A site made of an exposed beta-strand edge, hydrophobic side chains and nearby charges sets a binder a mixed chemical problem: it must satisfy backbone hydrogen bonds and cover nonpolar surface without burying unpaired charge. Here that site belongs to a bacterial NYN domain-containing protein, and the binder is a 65-residue miniprotein.

Target sequence: MNDIPQNKKERVAIYIDGSNFYNYLKDKEISFPKGVKFDFSAFVKFLLNERECVSKRYYVGIFRNIDGSRKSEELVRGQQKFLSRIENDGFTIKRGRIMRHTDKDYKEKGTDVKIATDLIIGAVDDLYDTAIIVSSDTDLIPAIKYVKYKKKRLEYVGFSHAPLFGMQKYADFSILLLPKDIENFKEKTLL

Starting binder sequence: MRERLAARVRAAFGDPPLADLKFVVTFTSDPDMLNVALADNPGKSIPVTREEFAVLRQAVAEARQ

Modelled complex:
């Protein structure tokens, strides 16, 4: 007896550390001309490579208008417009807290914990076969080890070179998204 | 195609079983081509198509069962 082979679609859950990605763009001085945005939908489609997407999550600290300035209001408005757009594209927005550590910088907390928690819950509850993590934060390694213990596959997308590349030891595959590669995923707005 | 891809991987990266290899993937100037290297020796790479990358990913998953 020989059954017809069936390709069971691998279930993929995508976890994007939005604050880490935003800081990466700032640190590399990557800016987008007016009317051009990073196309997260095209990026996710590339990562999926025709596999089934069971969730795609974007973790972000929310800007607040702390000083009432016009610049602060523009930042808040811009973030909300962006988040609405990707939410309309099917992303689940996972919000952290914004906590300041210096007068000049906004530092958020809790998104790392949310990512780690959601990864572990998904593995325990069998929500995915493969997790794809988009981050350069090695604080996720304990959660990644547990995901692998549960016999899930792990793929990693990083932005930094060697010092933060410790996650690739635990990933089944790693992808480096370098500044030059951002051009592959720029979305042009049609007006 | 799977057998030829496996032969290319062995030729480029040596004898370790496929299940023991950790890969890093980078982009090329051609959007349909990727570079695949070992994480512990990223300077040695082979080019693969996106279709070949999907085949490699599946083969690694099967070898690790």
């Amino acid at each position: 007896m020989n059954d017809i082979p069936q390709n069971k679609k691998e279930r993929v859950a995508i976890y994007i550390d939005g604050s880490n990605f935003y800081n990466y763009l700032k640190d590399k001085e990557i800016s987008f001309p007016k009317g051009v945005k990073f196309d997260f939908s095209a990026f996710v489609k590339f990562l999926l490579n025709e596999r089934e997407c069971v969730s795609k999550r974007y973790y972000v600290g929310i800007f607040r208008n702390i000083d009432g300035s016009r610049k602060s209001e523009e930042l808040v408005r811009g973030q909300q417009k962006f988040l609405s757009r990707i939410e309309n594209d099917g992303f689940t927005i996972k919000r952290g807290r914004i906590m300041r550590h210096t007068d000049k910088d906004y530092k958020e907390k809790g998104t790392d914990v949310k990512i780690a928690t959601d990864l572990i819950i998904g593995a325990v509850d069998d929500l995915y076969d493969t997790a794809i993590i988009v981050s350069s934060d090695t604080d996720l390694i304990p959660a990644i080890k547990y995901v692998k213990y549960k016999k899930k596959r792990l793929e990693y997308v990083g932005f930094s070179h060697a010092p933060l590349f410790g996650m690739q030891k635990y990933a089944d595959f790693s992808i480096l998204l370098l500044p030059k590669d951002i051009e592959n995923f720029k979305e042009k707005t049609l007006l | 195609m799977r057998e030829r891809l496996a032969a290319r991987v062995r030729a480029a990266f040596g004898d370790p079983p496929l299940a023991d290899l950790k890969f890093v993937v980078t982009f090329t100037s051609d959007p349909d081509m990727l570079n695949v290297a070992l994480a512990d020796n990223p300077g040695k790479s082979i080019p693969v198509t996106r279709e070949e990358f999907a085949v490699l990913r599946q083969a690694v998953a099967e070898a690790r069962q």

All structures and binding effects described here come from a prediction model, not from experiments. At the start, Phe23 and Val25 in the binder's first strand pair with the backbone of target Ser174 and Leu176, while its second helix lies across target Phe173. Each mutant carries one swap in the binder and is compared with the parent, the best design up to that point.

## Mutant 1: R57E

R57E, in the second helix, is computed to be unfavorable. Arg57 forms a salt bridge with target Glu155 and lies against target Arg51 and Phe173. The mutant cannot be placed reliably, so its contacts are unknown, but reversing the charge plausibly turns attraction to Glu155 into repulsion.

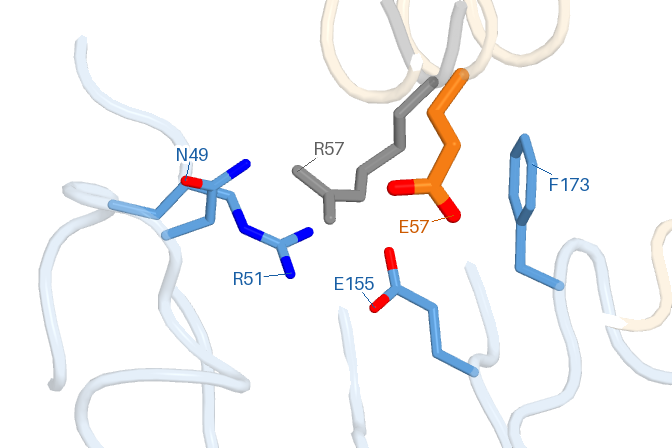
R57E is overlaid on the parent's pose, with the old side chain in gray, the new one in orange, and target Asn49, Arg51, Glu155 and Phe173 in blue. These views use one predicted model apiece and draw its polar contacts as dashes; some don't hold up in repeat predictions, and the text doesn't count them.

## Mutant 2: F53L

The F53L swap in the same helix is predicted to be strongly advantageous. Both side chains touch target Phe173, and the gains appear elsewhere: binder Lys22 reaches target Tyr170 and Ala171, and binder Phe23 adds a backbone hydrogen bond to target Asp172. The smaller leucine may let the strand settle more fully against the target. This mutant becomes the parent.

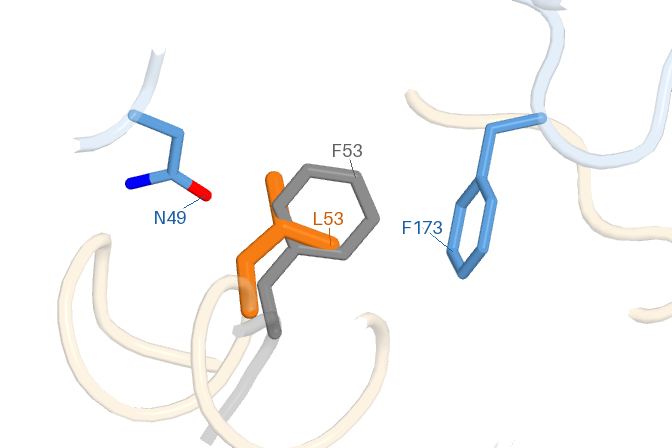
F53L is shown with target Asn49 and Phe173.

## Mutant 3: A39L

A39L, in a loop, is predicted to be tolerated, with no clear gain, so the parent stays. Leucine keeps alanine's contact with target Gln168 but loses the backbone hydrogen bond to it. Binder Lys22 trades target Tyr170 and Ala171 for a salt bridge with Asp172, and such shifts may roughly cancel.

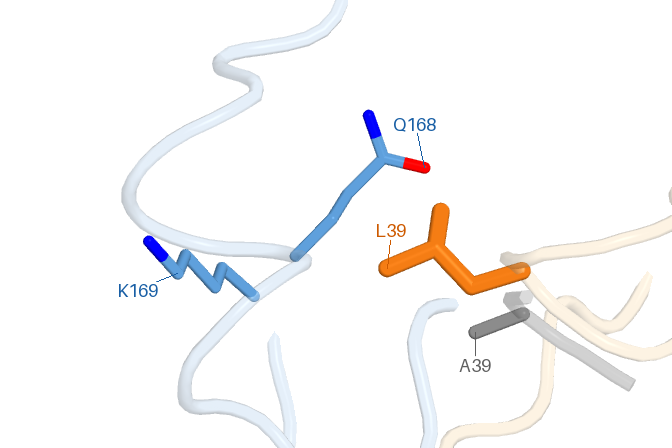
A39L is shown beside target Gln168 and Lys169.

## Mutant 4: V24L

With V24L in the first strand, the mutant is about as likely to bind as the parent, by the model. The side chain's contact moves from target Gln168 to Ser174, suggesting room for either aliphatic residue. Valine is retained.

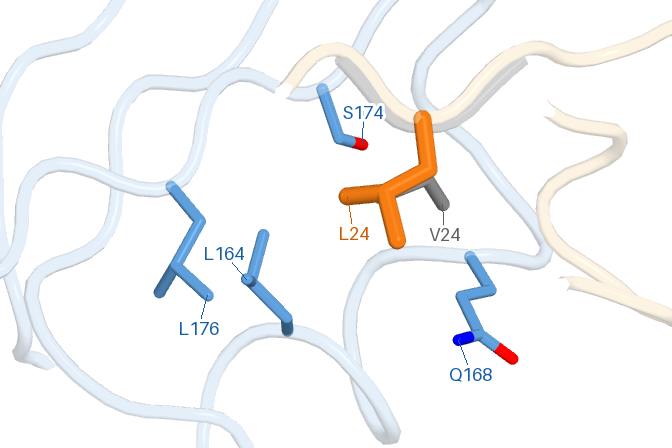
V24L appears among target Leu164, Gln168, Ser174 and Leu176.

## Mutant 5: F23E

The neighboring swap F23E is predicted to be severely damaging. Glutamate still touches target Phe173 and pairs with Ser174, but the backbone bond to Asp172 disappears, as do the contacts of binder Lys22 with target Lys169, Tyr170 and Ala171. A carboxylate is costly to bury against an aromatic ring and probably unseats this end of the strand.

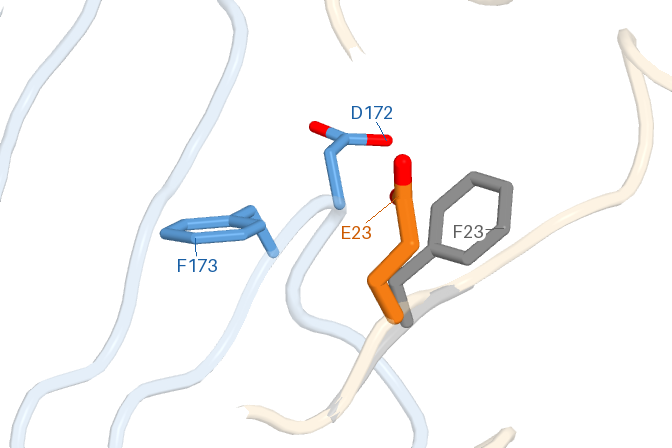
F23E is shown with target Asp172 and Phe173.

## Mutant 6: F27R

F27R, farther along the first strand, is computed to be unfavorable. Phe27 fits among target Phe46, Ile175, Leu177, Asp181 and Phe185, whereas arginine no longer reaches Ile175 or Leu177. Binder Thr26 also leaves target Leu176. A flexible, charged side chain seems a poor substitute for a ring in this largely nonpolar patch.

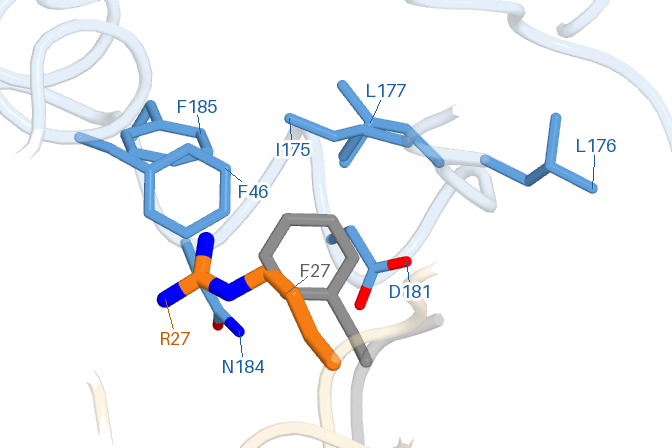
F27R is drawn with target residues including Phe46, Ile175, Leu177, Asp181 and Phe185.

## Mutant 7: K22N

K22N, in the loop before the first strand, makes the design much less likely to bind, by the model. Lys22 rests along target Lys169, Tyr170 and Ala171. Asparagine may be too short to do the same, although the lack of a dependable binding geometry leaves this uncertain.

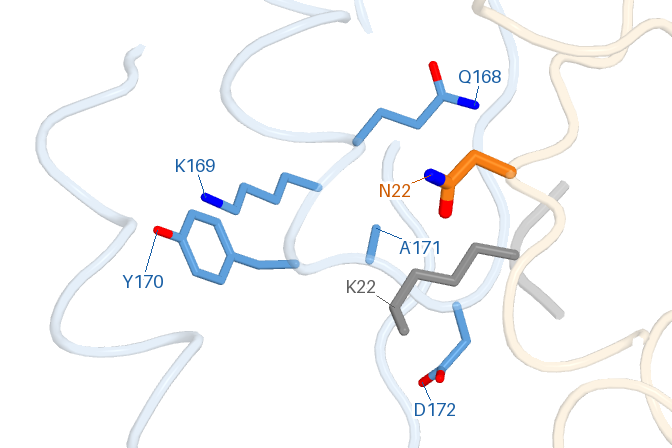
K22N is shown with the target segment from Gln168 to Asp172.

## Mutant 8: K22A

At the same position, K22A is computed to be strongly unfavorable. Alanine touches only target Gln168, and the hydrogen bonds from binder Phe23 to target Asp172 and from binder Ala39 to target Gln168 are lost. Both replacements remove length and positive charge, so either property could explain the preference for lysine.

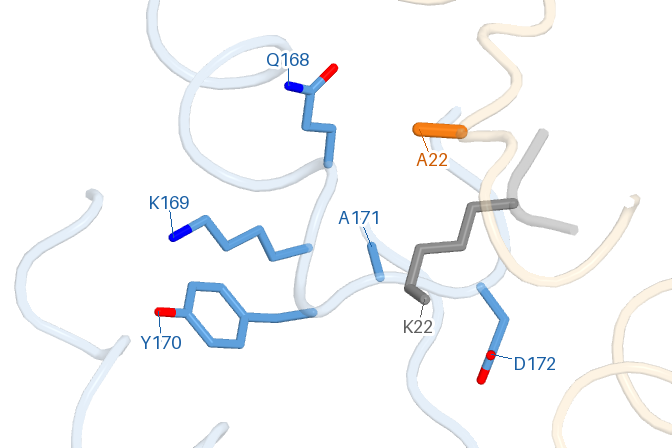
K22A appears beside target Gln168, Lys169, Tyr170, Ala171 and Asp172.

## Mutant 9: A39Q

The loop swap A39Q is predicted to be damaging. Glutamine still meets target Gln168, but the backbone hydrogen bond is gone, and binder Val24 loses its contact with that residue. The tolerated leucine mutant shares both losses, so they do not explain why glutamine fares worse.

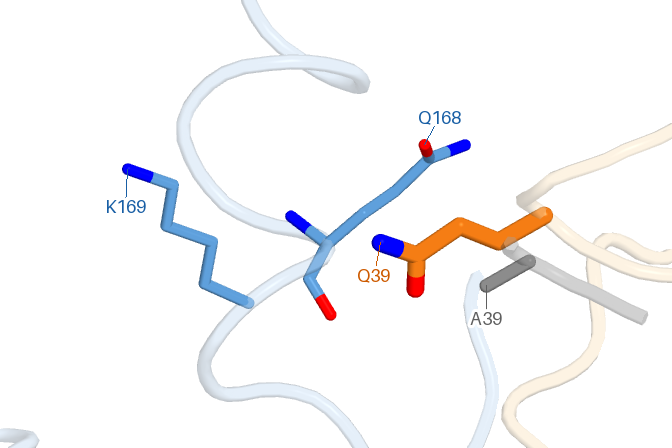
A39Q is shown with target Gln168 and Lys169.

## Mutant 10: L21I

L21I, in the loop leading into the first strand, is computed to be highly unfavorable. Leu21 only grazes target Asp172, and isoleucine makes no consistent target contact. That difference hardly accounts for the result; branching nearer the backbone may instead disturb the loop or the binder's own packing.

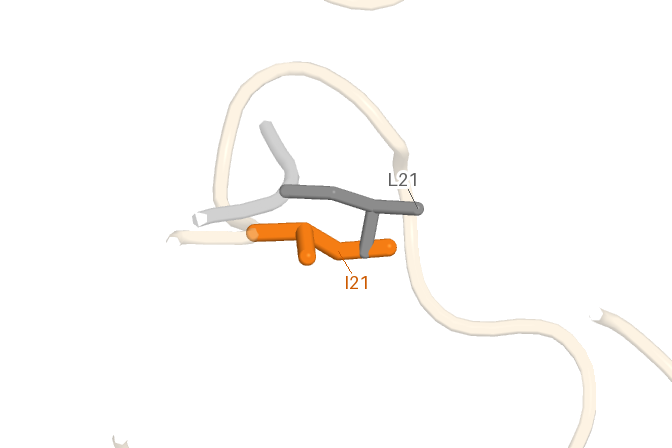
L21I is shown with no target residue near enough to draw.

## Mutant 11: L53H

With L53H in the second helix, the design is far less likely to bind, by the model. Leucine sits against target Phe173, whereas histidine merely brushes it and Asn49. Since leucine also outperforms phenylalanine, the position appears to suit a moderate aliphatic side chain better than a flat ring.

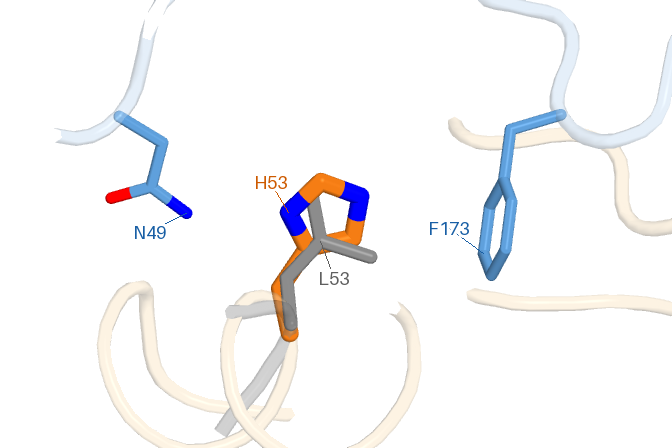
L53H is drawn next to target Asn49 and Phe173.

## Mutant 12: R64Q

R64Q, near the end of the second helix, is computed to be favorable. Arginine forms a salt bridge with target Asp172 but also lies near the positive charge of target Lys148. Neutral glutamine hydrogen-bonds to Asp172, probably preserving a polar link while relieving repulsion. The swap is carried forward alongside F53L in the new parent.

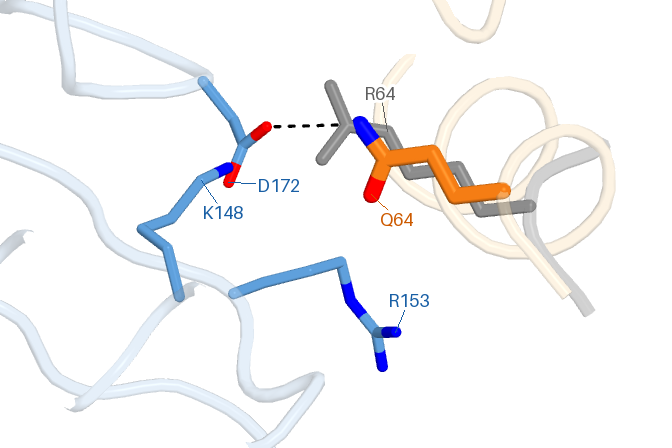
R64Q is shown with target Lys148, Arg153 and Asp172.

## Mutant 13: R57E

Applied to this parent, R57E is predicted to be severely damaging. Arg57 hydrogen-bonds to target Asn49 and forms a salt bridge with Glu155. Glutamate keeps the contact with target Phe173 but loses both polar links and brings negative charge near Glu155. Binder Ala54 also loses its backbone bond to Asn49. This network apparently outweighs any repulsion between Arg57 and target Arg51.

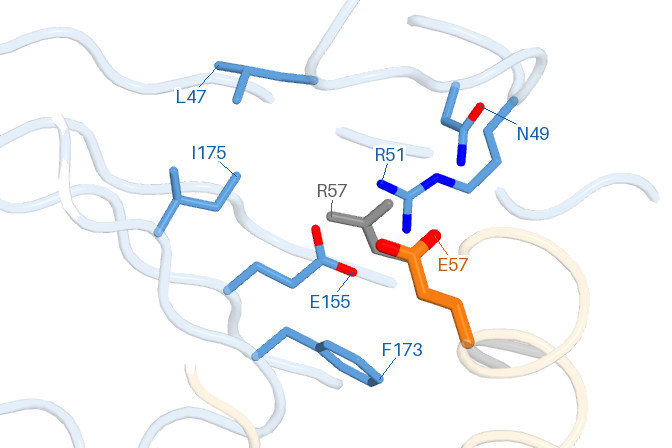
R57E appears among target Leu47, Asn49, Arg51, Glu155, Phe173 and Ile175.

## Mutant 14: V60N

V60N, also in the second helix, is computed to be roughly neutral and is not kept. Asparagine preserves valine's contact with target Phe173, and both it and binder Gln64 gain hydrogen bonds to target Arg153. These bonds may only repay the cost of removing water from the polar groups.

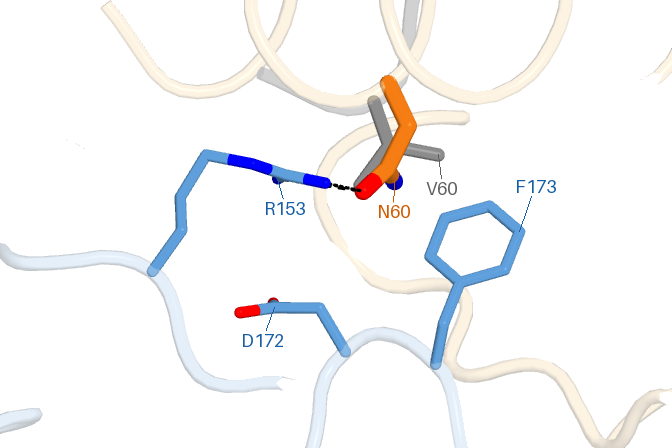
V60N is shown with target Arg153, Asp172 and Phe173.

## Mutant 15: A54K

The helix swap A54K leaves the design less likely to bind, by the model. Lysine gains a salt bridge with target Glu50, but alanine's backbone bond to target Asn49 is lost, along with the contacts of binder Arg57 with Asn49. Binder Glu51 also comes near the like-charged Glu50. The new ion pair seems insufficient to offset these costs.

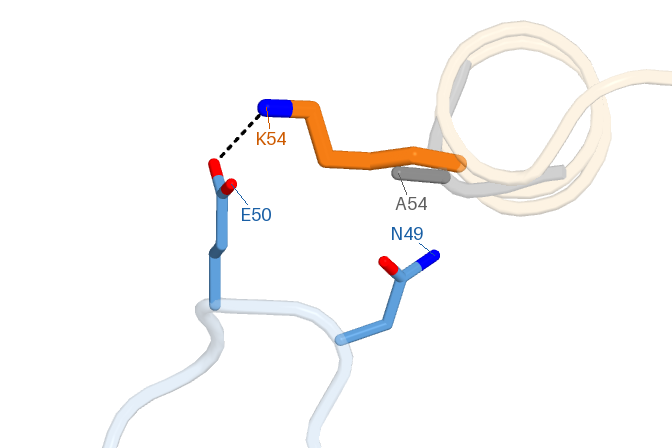
A54K is drawn beside target Asn49 and Glu50.

## Mutant 16: F23H

F23H, in the first strand, is predicted to be highly damaging. Phe23 lies against target Phe173 while its backbone pairs with Asp172 and Ser174; the mutant has no trustworthy placement to compare. Together with F23E, this suggests that the position needs hydrophobic character, which histidine's smaller, polar ring supplies poorly.

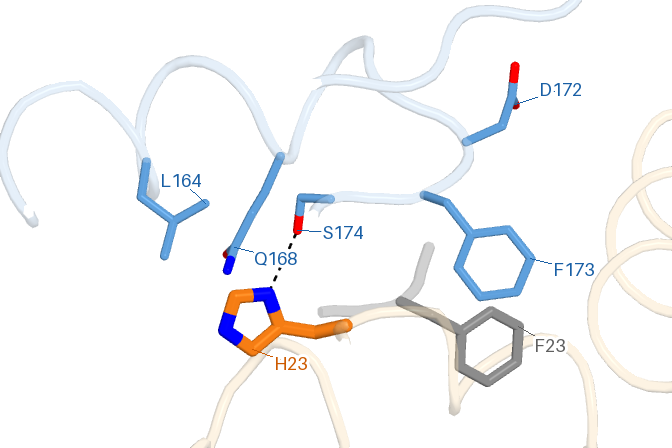
F23H is shown with target Leu164, Gln168, Asp172, Phe173 and Ser174.

## The resulting design

The best design combines F53L and R64Q and is much more likely to bind than the starting sequence, by the model, with a confidently predicted interface.

Final binder sequence: MRERLAARVRAAFGDPPLADLKFVVTFTSDPDMLNVALADNPGKSIPVTREELAVLRQAVAEAQQ

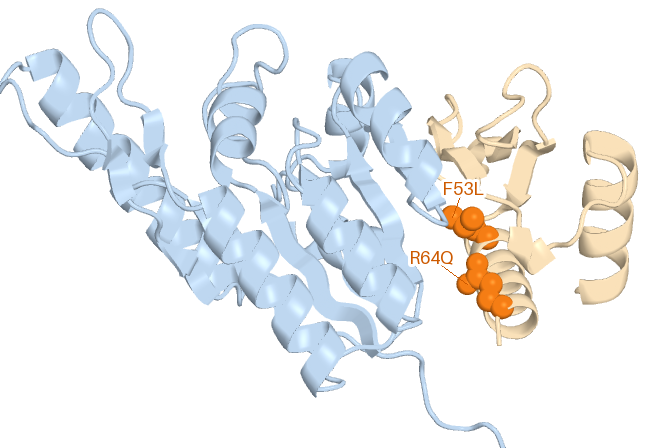
The final complex shows the target in pale blue and the binder in pale orange, with the F53L and R64Q side chains as orange spheres.

The predictions favor a binder strand paired with the backbone of target Asp172, Ser174 and Leu176, with hydrophobic rings at binder positions 23 and 27 facing target Phe173 and the patch around Phe46. Just before that strand, they favor keeping Leu21 and the long, positive Lys22. On the binder helix, they prefer leucine at 53 against target Phe173, a small alanine at 54, arginine at 57 for target Asn49 and Glu155, and neutral glutamine at 64, where target Asp172 and Lys148 present opposite charges.

Leucine at binder position 24 or 39 and asparagine at 60 are predicted to be tolerated without benefit. The swaps to avoid are polar or charged replacements for the strand's phenylalanines, isoleucine at 21, shorter neutral residues at 22, glutamine at 39, rings at 53, lysine at 54 and charge reversal at 57.